# Substitutions in an antibody Fv against ribonuclease VapC

The target, ribonuclease VapC from Rhodobacterales: MIILDTNVLSEVQRPAPDPNVMAWLDAQEPGNLYVTAITAEELLFGAFILPTGDRKTRLVGTIEAMLQDDFAGRILPYDGAASLFYAMRVSRARERGVSIGHADGQIGAIVAAQQAASIATRDTAPFQAMGVGVINPWEYQP

The starting Fv: VH: QVQLVQSGAEVKKPGASVKVSCKAFGYKFTDYGIHWVRQAPGQGLEWVGWIIPSNGNTNYAQKFQGRVTMTRDTSISTAYMELSRLRSDDTAVYYCARRQLLFVRLAIWGQGTMVTVSS VL: DIQMTQSPSSVSASVGDRVTIACRASESEDSKLNWYQQRPGKAPQLLIYAASFLQSGVPSRFSGSGSGTDFTLTINSLQPEDFATYYCQQYGDERLTFGGGTKLEIK

The two are predicted to dock like this:
């Protein structure tokens, strides 16, 4: 199980995505790739705050289609188990003087709740501080 | 071997229905979407619609809305496209294709099913 | 739906030539465009995705470029197996559309 952070999905929406990220995604089995409800929220919110018009409508539709079609049944919730991992892992990081943003803390907590999951992200530090497995697709070499 | 195998050619009269099958081999059927694309003789490709096998959700091209039904049977890894109220301009080769993750790319295609509509 | 205008509708060329095929979208779609090759009597084959990325197993003589509304497929040093019909496909909205096709014929 590999959970994709928001920055990975944002990268593939760019006009000229990073070739290492694209090659890494191509090498993965789709059934092993998951996203969090936090990432789904971040992507949708970023589109919904655009000015009303055809661009906003198209981007919202694209993100909804990706989440419902490419990740059908693979969007992980932030639930009670995740909230316990959030409290434990983020408080332990704070005791070591490491500040973790709220959204990153929630995503990392979902990863930790899966036991055998890793996160794919460009921003490795907060997740390493939470003691979860981390993959950086921008450093992938085929 | 990853492949899609379609049902055989069909000849139908105007007003009838046709149901084309697409059986998946060599992968987990519920992990990938199935698209349907048709091609009339000597013409270009025309997207018909697609189905998500894990939940059965569909999206159809506007032209086919109300005449096409896409279904699947996950127990036999098979997708179906049924087109009703056939007319002569529905004569085409009908392809199924597997949607890859991201970029809406159709990387694996069935061999095609010729559907001929003639009186 | 986004409409795709593909040009030329046909082109004649010789082995070793360089050919450029164009596709224009009715509205901006960023890089959300794929290219397919269809040989006579065969199913289409994916060549390029996201405007410029080669599908695995596709020869490097194929390249794609463009973003927004204007896209090109370029074939360098044509080979005999490249004489086929080429289609663009957009995914900038929820419903897919194909270009009308460009038939590449031997001169």
């Amino acid at each position: 199980m590999i959970i994709l952070d928001t920055n990975v999905l944002s990268e593939v929406q760019r006009p000229a995505p990073d070739p290492n990220v694209m090659a890494w995604l191509d090498a993965q089995e789709p059934g092993n790739l998951y996203v969090t409800a936090i990432t789904a929220e971040e992507l949708l919110f970023g589109a919904f705050i655009l000015p009303t018009g055809d661009r906003k409508t198209r981007l919202v539709g694209t993100i909804e289609a990706m989440l419902q079609d490419d990740f059908a049944g693979r969007i992980l919730p932030y639930d009670g188990a995740a909230s316990l991992f959030y409290a434990m892992r983020v408080s332990r990081a704070r005791e070591r003087g490491v500040s973790i943003g709220h959204a990153d803390g929630q995503i990392g907590a979902i990863v930790a709740a899966q036991q055998a999951a890793s996160i794919a992200t460009r921003d490795t530090a907060p997740f390493q501080a939470m003691g979860v497995g981390v993959i950086n697709p921008w450093e992938y070499q085929p | 071997q990853v492949q899609l195998v379609q049902s055989g050619a069909e000849v139908k009269k105007p007003g009838a229905s046709v149901k084309v099958s697409c059986k998946a081999f060599g992968y987990k059927f519920t992990d990938y979407g199935i698209h349907w694309v048709r091609q009339a003789p000597g013409q270009g490709l025309e997207w018909v619609g697609w189905i998500i096998p894990s939940n059965g959700n569909t999206n159809y091209a506007q032209k086919f809305q109300g005449r096409v039904t896409m279904t699947r049977d996950t127990s036999i890894s098979t997708a179906y496209m049924e087109l009703s109220r056939l007319r002569s301009d529905d004569t085409a080769v009908y392809y199924c294709a597997r949607r890859q993750l991201l970029f809406v790319r159709l990387a694996i295609w069935g061999q095609g099913t010729m559907v001929t509509v003639s009186s | 739906d986004i409409q795709m205008t593909q040009s030329p509708s046909s082109v004649s060329a010789s082995v070793g030539d360089r050919v450029t095929i164009a596709c224009r979208a009715s509205e901006s779609e960023d890089s959300k465009l794929n290219w397919y090759q269809q040989r006579p009597g065969k199913a289409p084959q994916l060549l390029i995705y996201a405007a410029s990325f080669l599908q695995s197993g596709v020869p490097s003589r194929f390249s794609g470029s463009g973003s927004g509304t204007d896209f090109t497929l370029t074939i360098n040093s044509l080979q005999p197996e490249d004489f086929a019909t080429y289609y663009c496909q957009q995914y900038g909205d929820e419903r897919l559309t194909f270009g009308g096709g460009t038939k590449l014929e031997i001169k």

The site on VapC combined hydrophobic side chains, including V12, M22, L25, L33, M66 and F71, with several prolines and the acidic D26, D69 and D70. Heavy L101, L102 and F103, in CDR-H3, covered the hydrophobic patch, while heavy R99 and R105 formed salt bridges with target D70 and D26, respectively. The light chain lay along the target's P15 to D26 stretch and also reached its R58.

Fv residues are marked heavy or light and numbered sequentially along each chain. Every structure and outcome here came from computation, and nothing was measured. Each trial was made on the baseline, the best design up to that point, and compared with it.

## Trial 1: light K32W

Light K32W made the modelled interaction much weaker. The lysine, in CDR-L1, had only grazed target T62, yet with tryptophan the Fv could not be placed reliably. The bulky ring may not have fitted, though the contacts alone did not explain the loss.

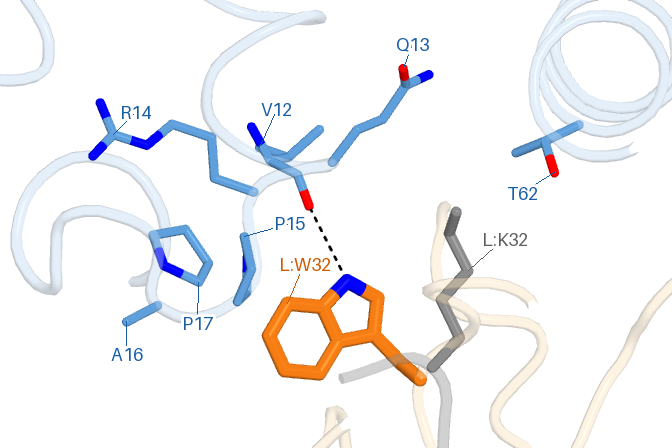
Light K32W, with the old side chain in gray, the new one in orange, and target V12 to P17 and T62 in blue. Only one of the repeated predictions is pictured each time, with dashes for its possible hydrogen bonds; a bond that most other predictions lack is treated as absent in the text.

## Trial 2: heavy Y32H

With heavy Y32H, in CDR-H1, the modelled interaction stayed about the same. Histidine rested against target P30 as tyrosine had, suggesting that either ring could serve. Elsewhere, light S28 lost its backbone hydrogen bond to target R58. The substitution was not kept.

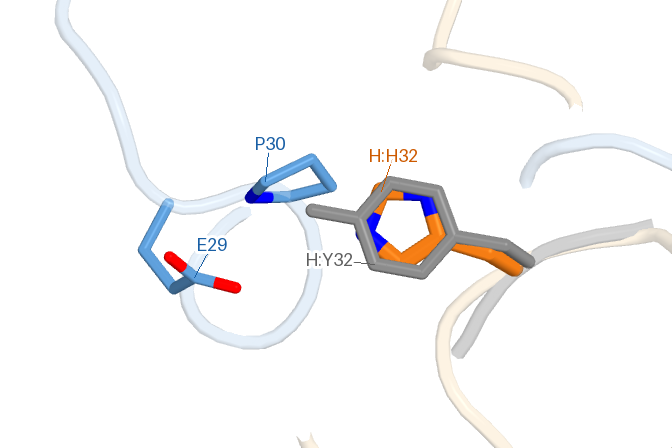
Heavy Y32H beside target E29 and P30.

## Trial 3: light Y49N

The framework substitution light Y49N weakened the modelled interaction. Tyrosine had lain against target M22 and hydrogen-bonded to target D26. The variant gave no dependable structure of the complex, but asparagine was plausibly too short to do both jobs.

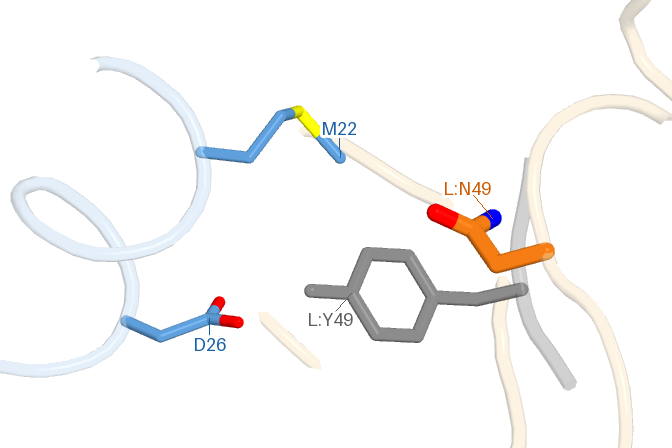
Light Y49N with target M22 and D26.

## Trial 4: heavy L101Q

Heavy L101Q, in CDR-H3, left the modelled interaction essentially unchanged and was set aside. Glutamine kept leucine's contacts with target P30, L33 and D70, lost target F71, and added a hydrogen bond to the D70 backbone. Heavy D31 also gained a salt bridge with target R74, so polar contacts may have offset lost hydrophobic packing.

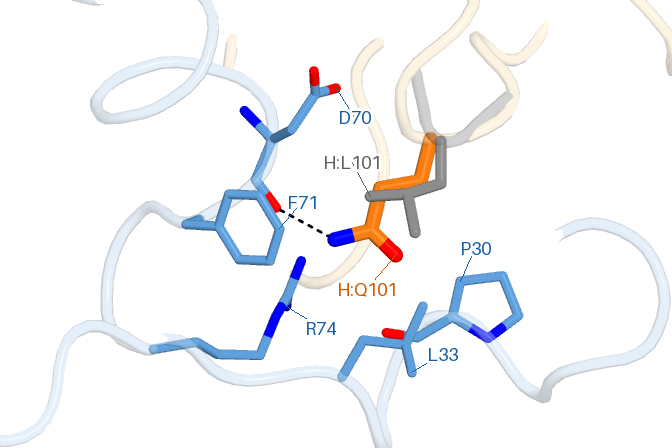
Heavy L101Q among target P30, L33, D70, F71 and R74.

## Trial 5: heavy D31E

After heavy D31E, the modelled interaction was weaker. This CDR-H1 aspartate had made only faint contact with target P30, G31 and R74. Glutamate preserved the charge but left the Fv's placement uncertain, so its extra length may have been the difficulty.

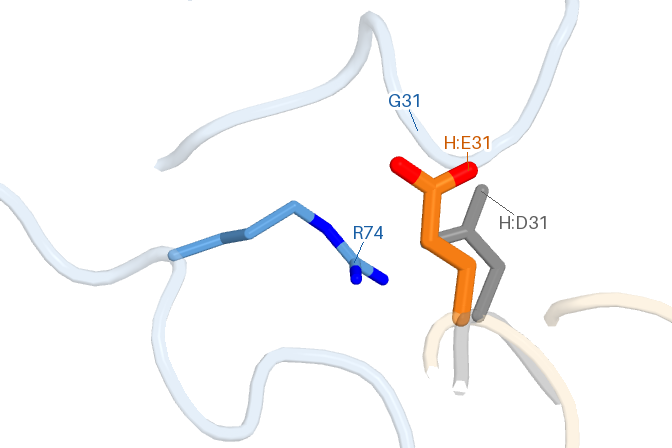
Heavy D31E near target G31 and R74.

## Trial 6: heavy R99H

Heavy R99H weakened the modelled interaction sharply. The CDR-H3 arginine had formed a salt bridge with target D70, and no trustworthy arrangement of the complex emerged without it. Histidine, shorter and mostly uncharged, was probably a poor partner for this acidic surface.

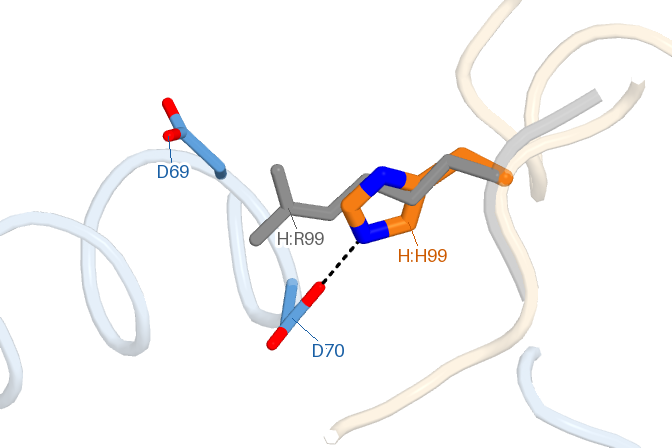
Heavy R99H with target D69 and D70.

## Trial 7: light G92P

Light G92P made no appreciable difference to the modelled interaction. Neither residue at this CDR-L3 position touched the target consistently. New contacts appeared elsewhere, including heavy L102 with target V12, but the starting design remained the baseline.

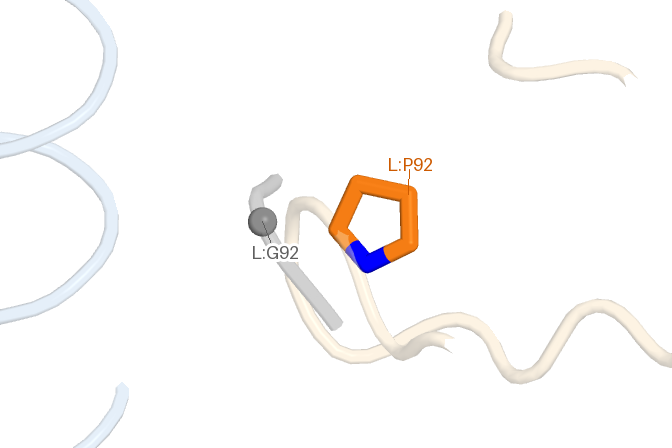
Light G92P, with no target residue close enough to be drawn.

## Trial 8: heavy L101F

Heavy L101F strengthened the modelled interaction and entered the baseline. Phenylalanine met the same target residues as leucine: P30, L33, D70 and F71. Since glutamine had matched leucine, the gain may have reflected fuller coverage by a larger ring more than hydrophobicity alone. Meanwhile, light I2 and E27 settled against target R58, which lost its hydrogen bond with the light S28 backbone.

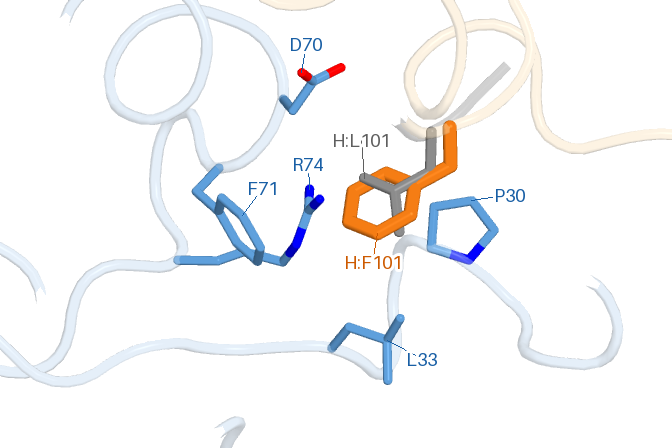
Heavy L101F among target P30, L33, D70, F71 and R74.

## Trial 9: light S28R

With light S28R, the modelled interaction held level, and the baseline stood. Like serine, arginine at this CDR-L1 position only brushed target R58, so its charge found no partner. Light I2 and E27 lost their packing against that residue, while heavy D31 gained a hydrogen bond to the target G31 backbone.

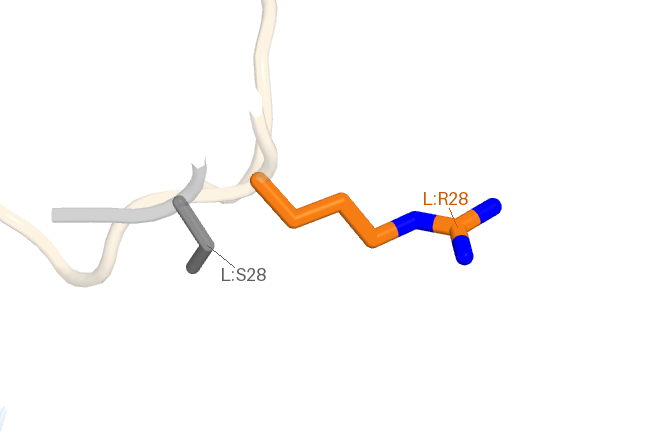
Light S28R, with no target residue near enough to be drawn.

## Trial 10: heavy Y32E

Heavy Y32E had little effect on the modelled interaction and was not carried forward. The ring's contact with target P30 disappeared, and glutamate sat near the similarly charged target D70. A new salt bridge between heavy D31 and target R74 may have helped to compensate.

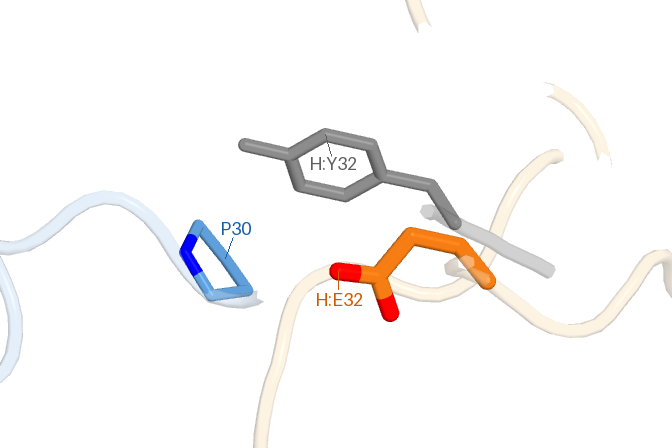
Heavy Y32E beside target P30.

## Trial 11: heavy F103V

Heavy F103V made the modelled interaction much stronger, and the variant became the baseline. Phenylalanine had touched target V12 and M22, whereas valine here kept only M22. New packing appeared elsewhere: heavy L102 reached target L9, heavy D31 met target P30, and light E94 met target A65. A smaller side chain may have let CDR-H3 seat more closely, which is a reason to examine a residue's neighbours as well as its own contacts.

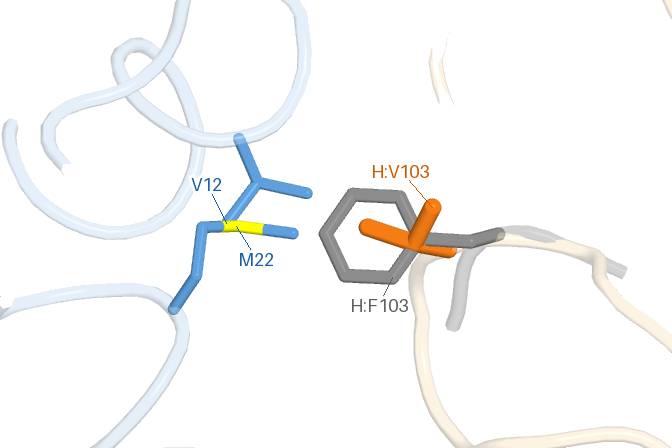
Heavy F103V with target V12 and M22.

## Trial 12: light F53M

With light F53M, in CDR-L2, the modelled interaction grew stronger, and the substitution was kept. Methionine retained phenylalanine's contacts with target P17 and P19 and added target A16. Its flexible chain perhaps followed this proline-rich stretch better than a rigid ring. Heavy F101 also reached target L25, although some contacts were lost, including the hydrogen bond from light S31 to the target P15 backbone.

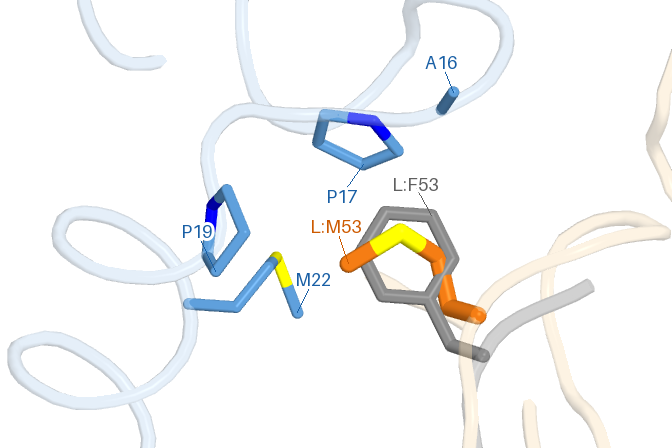
Light F53M alongside target A16, P17, P19 and M22.

## Trial 13: heavy L106F and light S28W

Together, heavy L106F and light S28W gave a stronger modelled interaction, and both joined the baseline. Where serine had only skimmed target R58, light W28 made a backbone hydrogen bond to it and lay against target R55. Aromatic rings often pair well with arginine. Heavy position 106, in CDR-H3, had no consistent target contact before or after, but could have influenced the loop's shape. Neither substitution was tried alone, so the credit could not be divided.

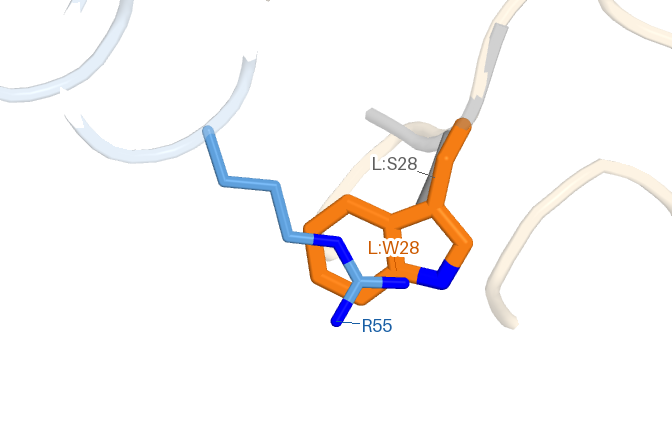
Light S28W beside target R55.

## Trial 14: light S31Y

Light S31Y, in CDR-L1, left the modelled interaction about where it was, so serine stayed. Tyrosine kept the contact with target P15, spread onto target Q13 and R14, and hydrogen-bonded to the backbone of both. However, light W28 came away from target R55, which may have cancelled those gains.

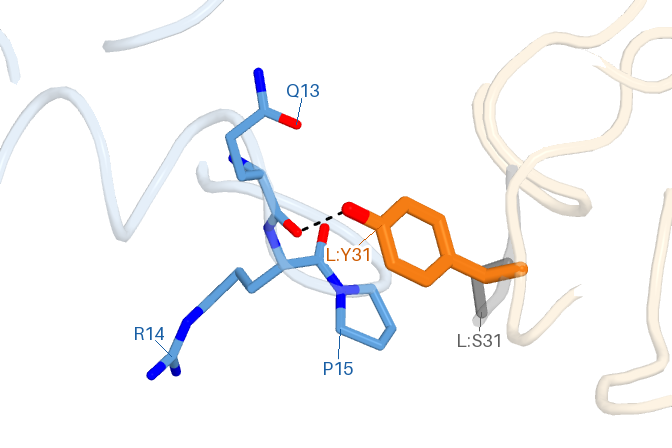
Light S31Y with target Q13, R14 and P15.

## Trial 15: heavy L102P

Heavy L102P produced a far weaker modelled interaction and was dropped. Leucine had reached from CDR-H3 to target L9, L25, M66, D70 and F71, while proline touched only target V12 and L25. Heavy F101 also lost its contact with target L25. Proline probably left the hydrophobic patch underfilled, and its constrained backbone may have distorted the loop.

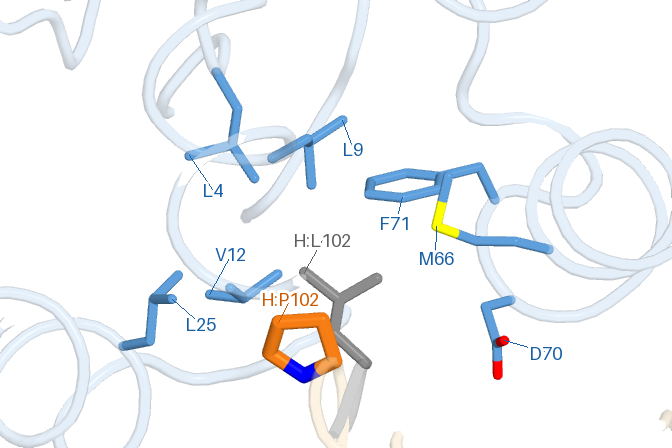
Heavy L102P among target L4, L9, V12, L25, M66, D70 and F71.

## The resulting design and what VapC wants

The best design came from trial 13 and carried heavy L101F, F103V and L106F with light S28W and F53M. Its modelled interaction was much stronger than that of the start, and its interface was predicted with confidence.

Its sequence: VH: QVQLVQSGAEVKKPGASVKVSCKAFGYKFTDYGIHWVRQAPGQGLEWVGWIIPSNGNTNYAQKFQGRVTMTRDTSISTAYMELSRLRSDDTAVYYCARRQFLVVRFAIWGQGTMVTVSS VL: DIQMTQSPSSVSASVGDRVTIACRASEWEDSKLNWYQQRPGKAPQLLIYAASMLQSGVPSRFSGSGSGTDFTLTINSLQPEDFATYYCQQYGDERLTFGGGTKLEIK

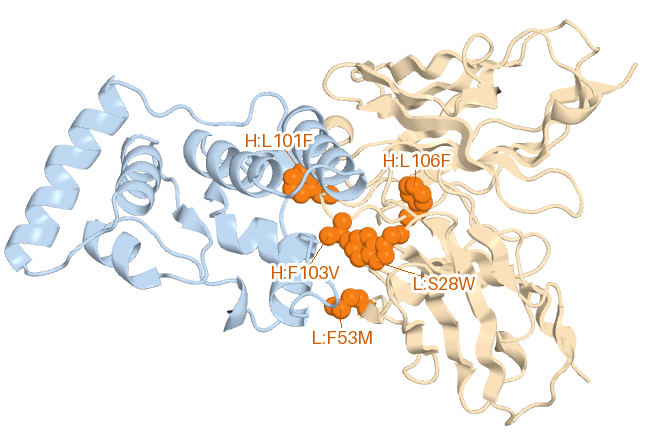
The final complex, with VapC in pale blue, the Fv in pale orange, and side chains that differ from the start as orange spheres.

The predictions favored a hydrophobic CDR-H3 with side chains sized to their places: an aromatic ring at heavy 101, leucine at heavy 102 and a compact valine at heavy 103. Around this core, heavy R105 paired with target D26, and heavy W50 and I52 rested against target D69, though none of these was varied. Arginine was strongly preferred to histidine at heavy 99, even though its original salt bridge was not among the final contacts.

On the light chain, the predictions favored tyrosine at 49 against target M22 and methionine at 53 along target A16, P17 and P19. Tryptophan at light 28, beside target R55 and R58, was favored in combination with heavy F106.

The substitutions to avoid were above all heavy L102P, heavy R99H and light K32W, followed by light Y49N and heavy D31E. Heavy 32 and light 92 tolerated the changes tried, without benefit. Extra hydrogen bonds from heavy Q101 or light Y31 brought no net predicted gain, whereas every favorable single substitution exchanged one hydrophobic side chain for another of a different size or shape.